The target was a YokU family protein from Bacillaceae, possibly a single domain of it. Its binding site combined strands, loops and helical segments, with hydrophobic side chains lying among acidic ones.

Target sequence: MECLWCEEEGAETFLNTVYWELPDGSRSIELKNVPSVKCRACGVDYQEEDIIEKIETQLLLVETKQLPSSVNYEDFIKMPRCLKKNYLK

Starting design, a 92-residue minibinder: SEELRRFIRRNRREILDMMRELGELVRDVPPGEVEFVVIIYRDERGRMRVRVRAIAGDLVYIREMDSGRVVVRPRHLVRKPGPPPFIMTMRR

Here is the predicted structure of the unmutated complex.
């Protein structure tokens, strides 16, 4: 696939372990097996925009006190969301 | 997205120059012990901004694209600048 950074062919999907900061900045959690991209041509790795959006959206909607320090991506995405979070912007 | 692709294309050279600048500040650190992180994020007005980090042990060297200054912080005090649309990692 084409690399988002260098635009060369040679990017491949893989499952990566990433450390993701919570929105409030209080801590990071370890997300295991996150769908990711690595480019063999330039050596960068990243997540596609839809994966980033899924992670960030879920972090805004789950009860962060219930987050373990380490969790598999698929389990994280399936975590129950809070029904009554007040929206302040 | 096409907006992100165009932004990267327009700014790639400057981002690489920023990485080179930080690389000079950490040139005495052994190869493979420095990690570069490029963060493309939106500010509160919705405009795309770029922050580059060089992570060298317990220190993080930080450069904003719109600023000519490098800030050095202990790693545990560094926070990302909000929800980014793109984070790229590269090891030297």
């Amino acid at each position: 696939m084409e690399c988002l950074w260098c635009e060369e062919e040679g990017a491949e999907t893989f499952l990566n372990t990433v450390y993701w900061e919570l929105p409030d900045g209080s801590r990071s959690i370890e997300l295991k097996n996150v769908p990711s991209v690595k480019c063999r041509a330039c050596g960068v790795d990243y997540q596609e925009e839809d994966i980033i959006e899924k992670i960030e959206t879920q972090l805004l909607l789950v009860e962060t006190k219930q987050l373990p320090s380490s969790v598999n991506y698929e389990d994280f995405i399936k975590m129950p969301r809070c029904l009554k979070k007040n929206y302040l912007k | 997205s096409e907006e992100l692709r165009r932004f990267i294309r327009r700014n790639r050279r400057e981002i690489l120059d920023m990485m080179r600048e930080l690389g000079e500040l950490v040139r005495d650190v052994p190869p493979g012990e420095v990690e570069f992180v490029v963060i493309i994020y939106r500010d509160e007005r919705g405009r795309m901004r770029v922050r580059v980090r060089a992570i060298a042990g317990d220190l993080v060297y930080i450069r904003e694209m719109d600023s000519g200054r490098v800030v050095v912080r202990p790693r545990h005090l560094v926070r990302k600048p909000g929800p980014p649309p793109f984070i790229m990692t590269m090891r030297r």

The structures here were modeled rather than measured, so every effect on binding should be read as a prediction.

At the start, the binder's first helix laid I8 against target L4 and W5, and I15 and L16 against W5, while its arginines formed salt bridges with target E2 and E7. A strand near the binder's C terminus paired its backbone with target D45 through T89 and presented F86, M88 and M90 to target L4, W5, V44 and Y46. The loop leading into that strand reached target E21, G25 and E56. Each mutant was made from the best design so far, called the baseline, and compared with it.

The first mutant, M88E, put a charged glutamate in place of the strand methionine that rested on target W5 and V44. The calculation disfavored it. The glutamate found no stable partner and the binder shifted, with F86 leaving target L4 and Y46, and R12 losing its salt bridge to target E7. Burying a charge among nonpolar groups is costly, which probably explained the movement.

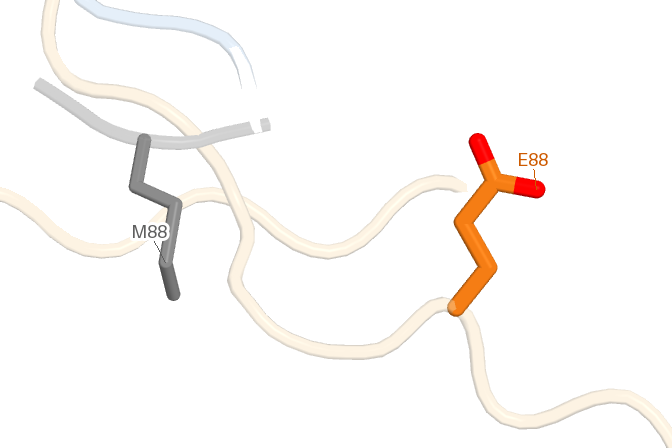
M88E, with the old binder laid onto the new pose, the old side chain gray and the new one orange; target residues, blue in close-ups, are too distant to be drawn here. These views use one predicted model apiece and draw its polar contacts as dashes; only those that persist from model to model count as bonds in the text.

E33D shortened an acidic side chain in a binder loop that had no regular contact with the target. The calculation was indifferent to it, and the baseline stayed. The aspartate also made no lasting contact, so the interface presumably had little to gain or lose.

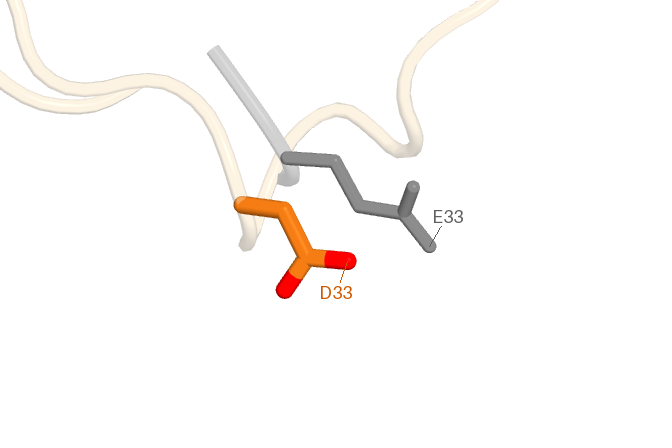
E33D, with no target residue near enough to be drawn.

K80N altered the loop before the binder's strand, where the lysine lay against target E21, made a backbone hydrogen bond to it and formed a salt bridge with target E56. This mutant was favored by the calculation and became the baseline. Asparagine kept the E21 contacts but gave up the salt bridge, while binder F86 gained packing against target I52, and binder M90 against target W5. Better seating of the strand may have outweighed the lost charge pair, though the contacts did not show how the change brought that about.

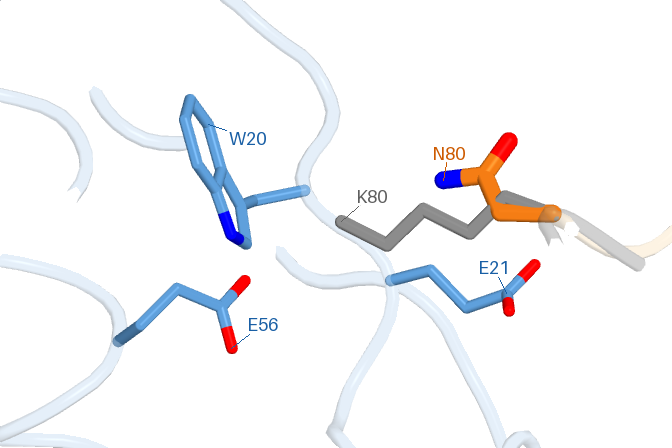
K80N beside target W20, E21 and E56.

M88N placed a neutral, polar amide on the strand, where the methionine now contacted target W5 and Y46. It was strongly disfavored. The binder moved, the asparagine only grazed target Y19, W20, Q47 and I52, and binder F86 came away from target L4 and Y46. New contacts from the binder's helix did not compensate. Even without a charge, a polar group appeared to suit this hydrophobic patch poorly.

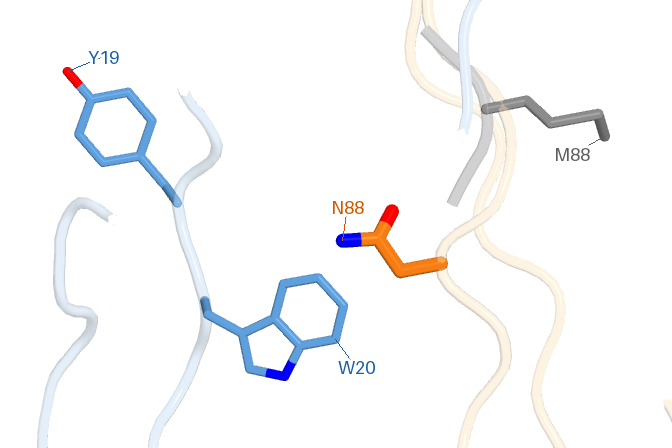
M88N near target Y19 and W20, with the old binder laid onto the new pose.

In the binder's helix, R12A trimmed an arginine that lay on target W5, hydrogen-bonded to its backbone and paired with target E7. The calculation disfavored the change. Alanine still touched W5 but could make neither polar interaction, and binder S1 lost a hydrogen bond to target E49. The arginine's reach and charged tip therefore seemed to add something beyond simple packing.

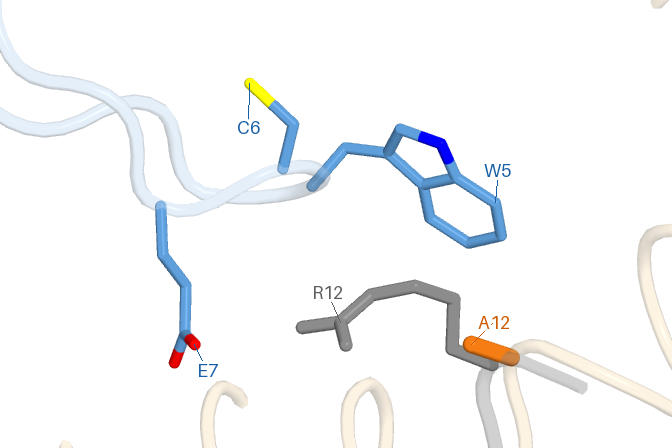
R12A with target W5, C6 and E7.

M88I exchanged the methionine on target W5 and Y46 for a branched hydrophobic residue. It was neither favored nor disfavored, so methionine was kept. Isoleucine settled against target V44 instead, and binder L4 picked up a contact with target L4. A nonpolar side chain of similar size, and one well suited to strands, could apparently serve here even with different neighbors.

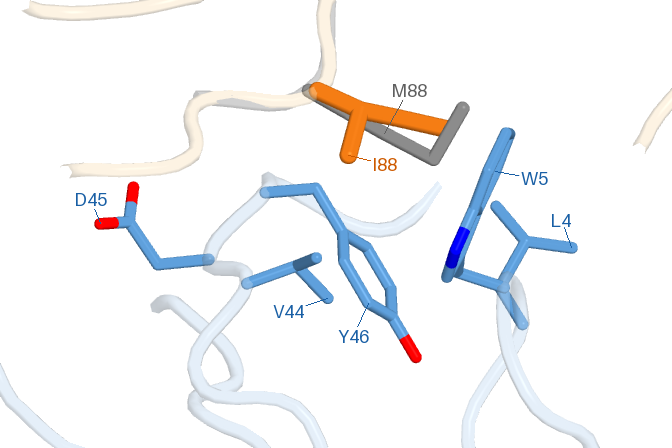
M88I among target L4, W5, V44, D45 and Y46.

G82R gave a long, positive side chain to a binder loop position where glycine had made no consistent target contact. The calculation favored this mutant, and the baseline now carried both K80N and G82R. The arginine leaned on target P23 and formed a salt bridge with target E56, while binder L4 gained contact with target L4. The likely benefit was that E56, which had lost its lysine partner, was again matched with a positive charge, now from a position that also offered packing.

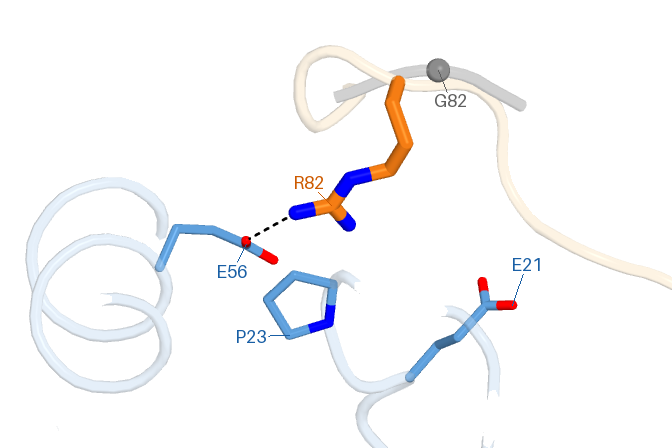
G82R with target E21, P23 and E56.

S67D added a negative charge at a binder loop serine that had no steady partner on the target. The calculation showed no real preference, and the change was not kept. Aspartate did not engage the target either, and probably sat too far from the acidic site to be repelled.

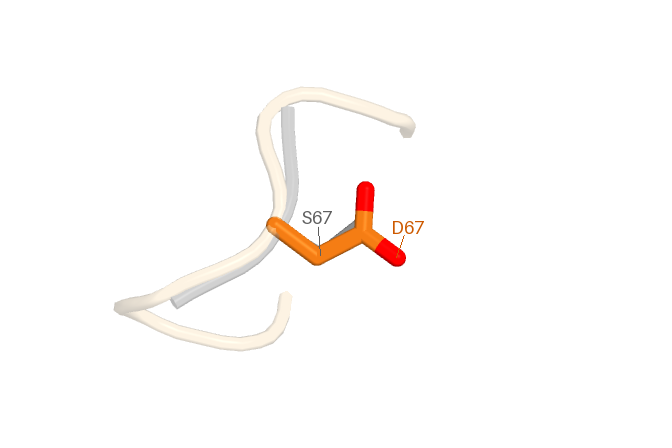
S67D, with no target residue within drawing distance.

P85N replaced the proline just before the binder's strand, a residue that only brushed target I52. It was disfavored by the calculation. Asparagine made only glancing contact with target E49 and I52. Binder R82 gained a hydrogen bond to the backbone of target E21, but binder L4, F86 and M88 lost their packing on target L4, I52 and Y46, respectively. Proline restricts the backbone, so it may have served by positioning its neighbors.

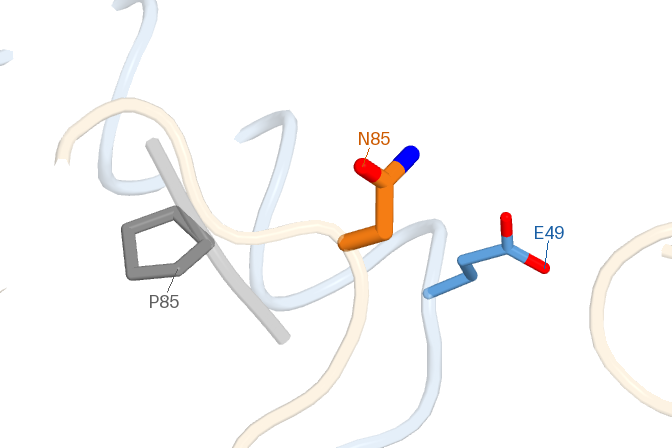
P85N near target E49, with the old binder laid onto the new pose.

I8V removed one carbon from a helix residue that touched target L4 and W5. The result was about even, and isoleucine stayed. Valine held on to W5 but no longer reached target L4, and binder R5 gained a hydrogen bond to the backbone of target E2. The lost packing was either minor or offset by that gain.

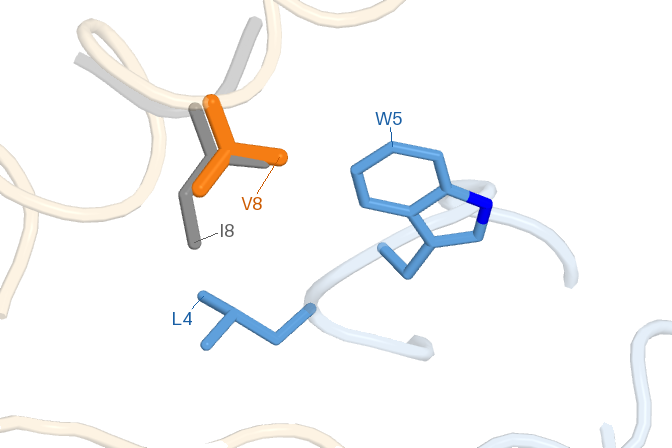
I8V beside target L4 and W5.

R82Y swapped an aromatic ring for the loop arginine that contacted target P23 and paired with target E56. The calculation disfavored the swap. Tyrosine made no persistent contact with the target. Together with the glycine result, this suggested that the position rewarded arginine's charge and flexible reach, and that bulk alone was insufficient.

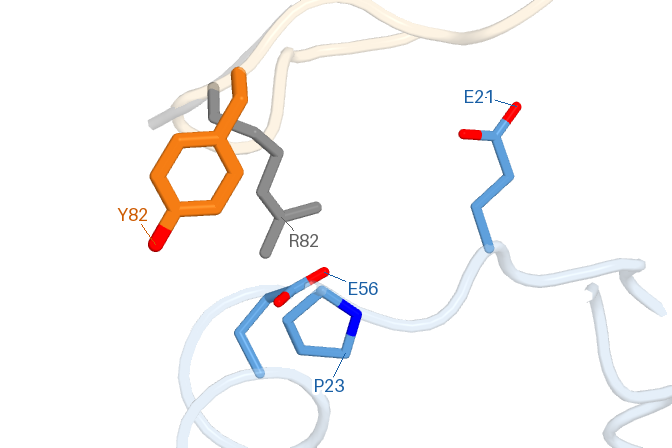
R82Y with target E21, P23 and E56.

P85Y put a large aromatic residue in place of the loop proline that lightly touched target I52. This mutant was heavily disfavored. Tyrosine lay against target E49 and hydrogen-bonded to it, yet binder F86 lost target I52 and binder M88 lost target Y46. The same losses had accompanied P85N, supporting the idea that proline helped seat the strand. A residue can gain contacts of its own while the wider interface suffers.

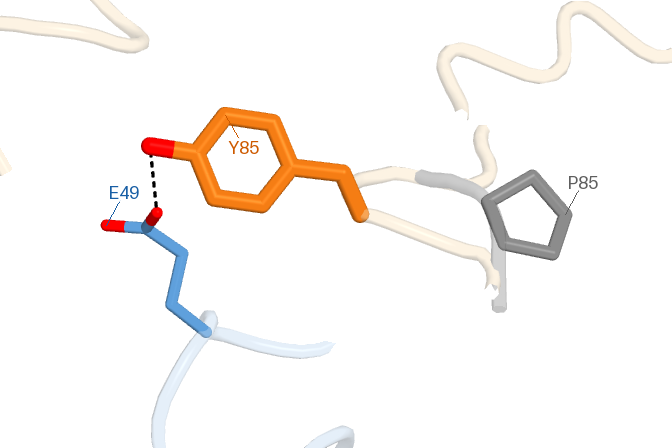
P85Y next to target E49.

P84V changed the neighboring binder proline, which rested against target E56. The calculation disfavored it. Valine touched the same residue, so the contacts did not explain the result. One possibility was that the loop depended on the stiffness of the proline ring.

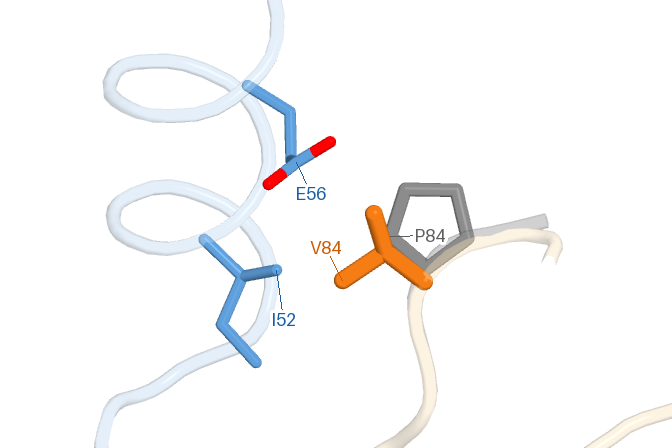
P84V with target I52 and E56.

M88S substituted a small hydroxyl-bearing side chain for the strand methionine lying on target W5 and Y46. It was disfavored by a wide margin. Serine only skimmed target L4 and I52, and losses spread across the site: binder R5 no longer paired with target E2, R82 left target P23, and P84 left target E56. With glutamate, asparagine and serine all disfavored and isoleucine tolerated, position 88 appeared to need hydrophobic bulk.

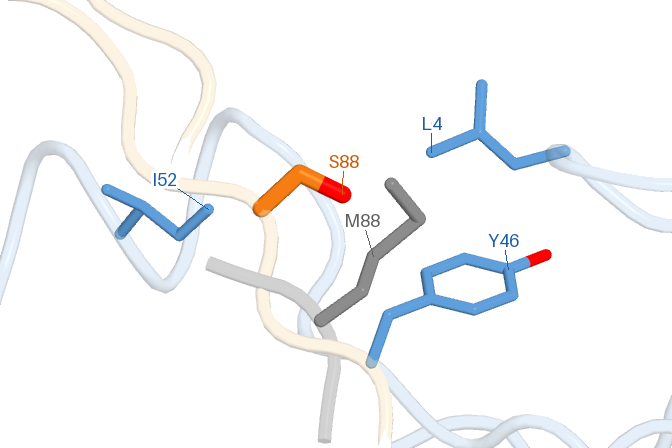
M88S near target L4, Y46 and I52, with the old binder laid onto the new pose.

L4R introduced a positive charge early in the binder's helix, where leucine contacted target L4 and E49. The calculation treated the two designs about alike, and leucine remained. Arginine stayed against E49 and added a salt bridge to it, but dropped the contact with target L4. The trade may have canceled out, since a salt bridge must repay the cost of taking water away from both charges.

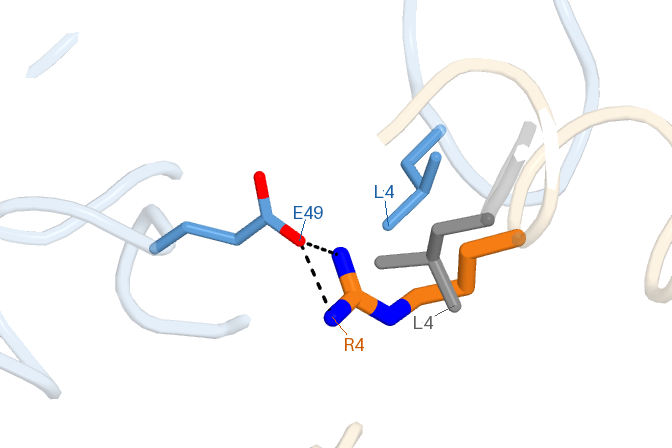
Binder L4R beside target L4 and E49.

P84I placed a larger, branched side chain at the loop proline that touched target E56. The calculation strongly disfavored it. Isoleucine reached target I52 as well as E56, but binder R82 lost its packing on target P23. As with valine, removing the proline may have altered the loop's shape, and the extra bulk may also have displaced the nearby arginine.

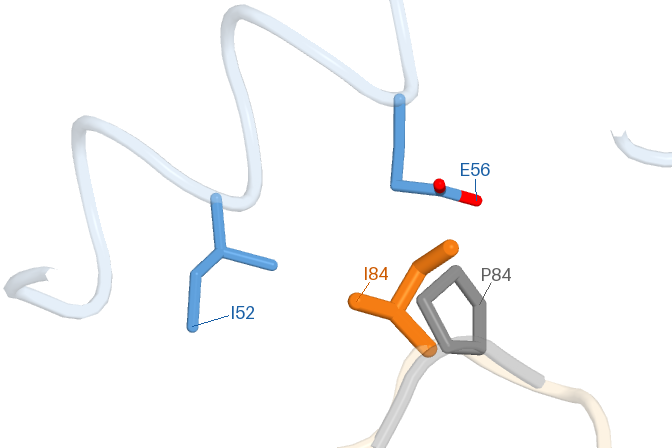
P84I with target I52 and E56.

I15Y enlarged a binder helix residue that sat against target W5. It was sharply disfavored by the calculation. Tyrosine still touched W5, and binder V38 now did too, while binder L4 lost contact with target L4. These modest differences did not readily account for so large an effect, although the bigger ring may have crowded the fit around the tryptophan.

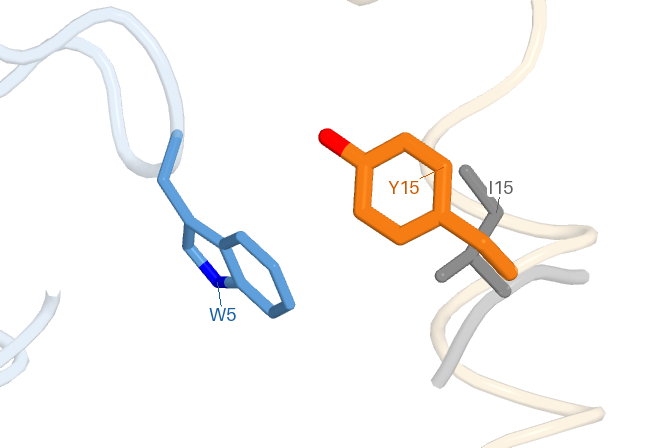
I15Y beside target W5.

The best design overall carried K80N and G82R. The calculation strongly favored it over the starting design, and its interface was predicted with confidence.

Final sequence: SEELRRFIRRNRREILDMMRELGELVRDVPPGEVEFVVIIYRDERGRMRVRVRAIAGDLVYIREMDSGRVVVRPRHLVRNPRPPPFIMTMRR

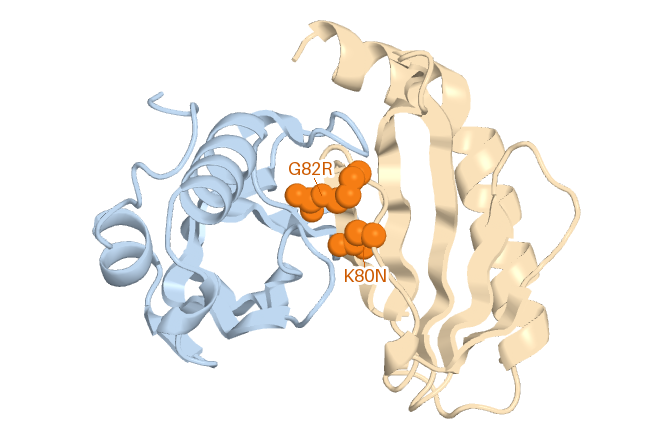
The whole final complex, with the target pale blue, the binder pale orange and the side chains that differ from the start shown as orange spheres.

Taken together, the predictions favored a binder that covered target L4, W5, V44, Y46 and I52 with hydrophobic side chains. Binder I8, I15 and L16 did this from the helix, and F86, M88 and M90 from the strand, while T89 paired backbones with target D45. Position 88 suited methionine or isoleucine, and position 8 tolerated valine. Around this patch, the favored design met target E2, E7 and E56 with arginines at binder positions 5, 9 and 82, although the first two were never varied. Arginine was also preferred to alanine at 12, even though it only lay against target W5 in the final model. In the binder's loop, the calculation preferred asparagine to lysine at 80 and favored keeping the prolines at 84 and 85. The changes to avoid, by these predictions, were polar or acidic residues at 88, tyrosine at 15 or 82, and replacing either proline, even with a residue that made more contact of its own.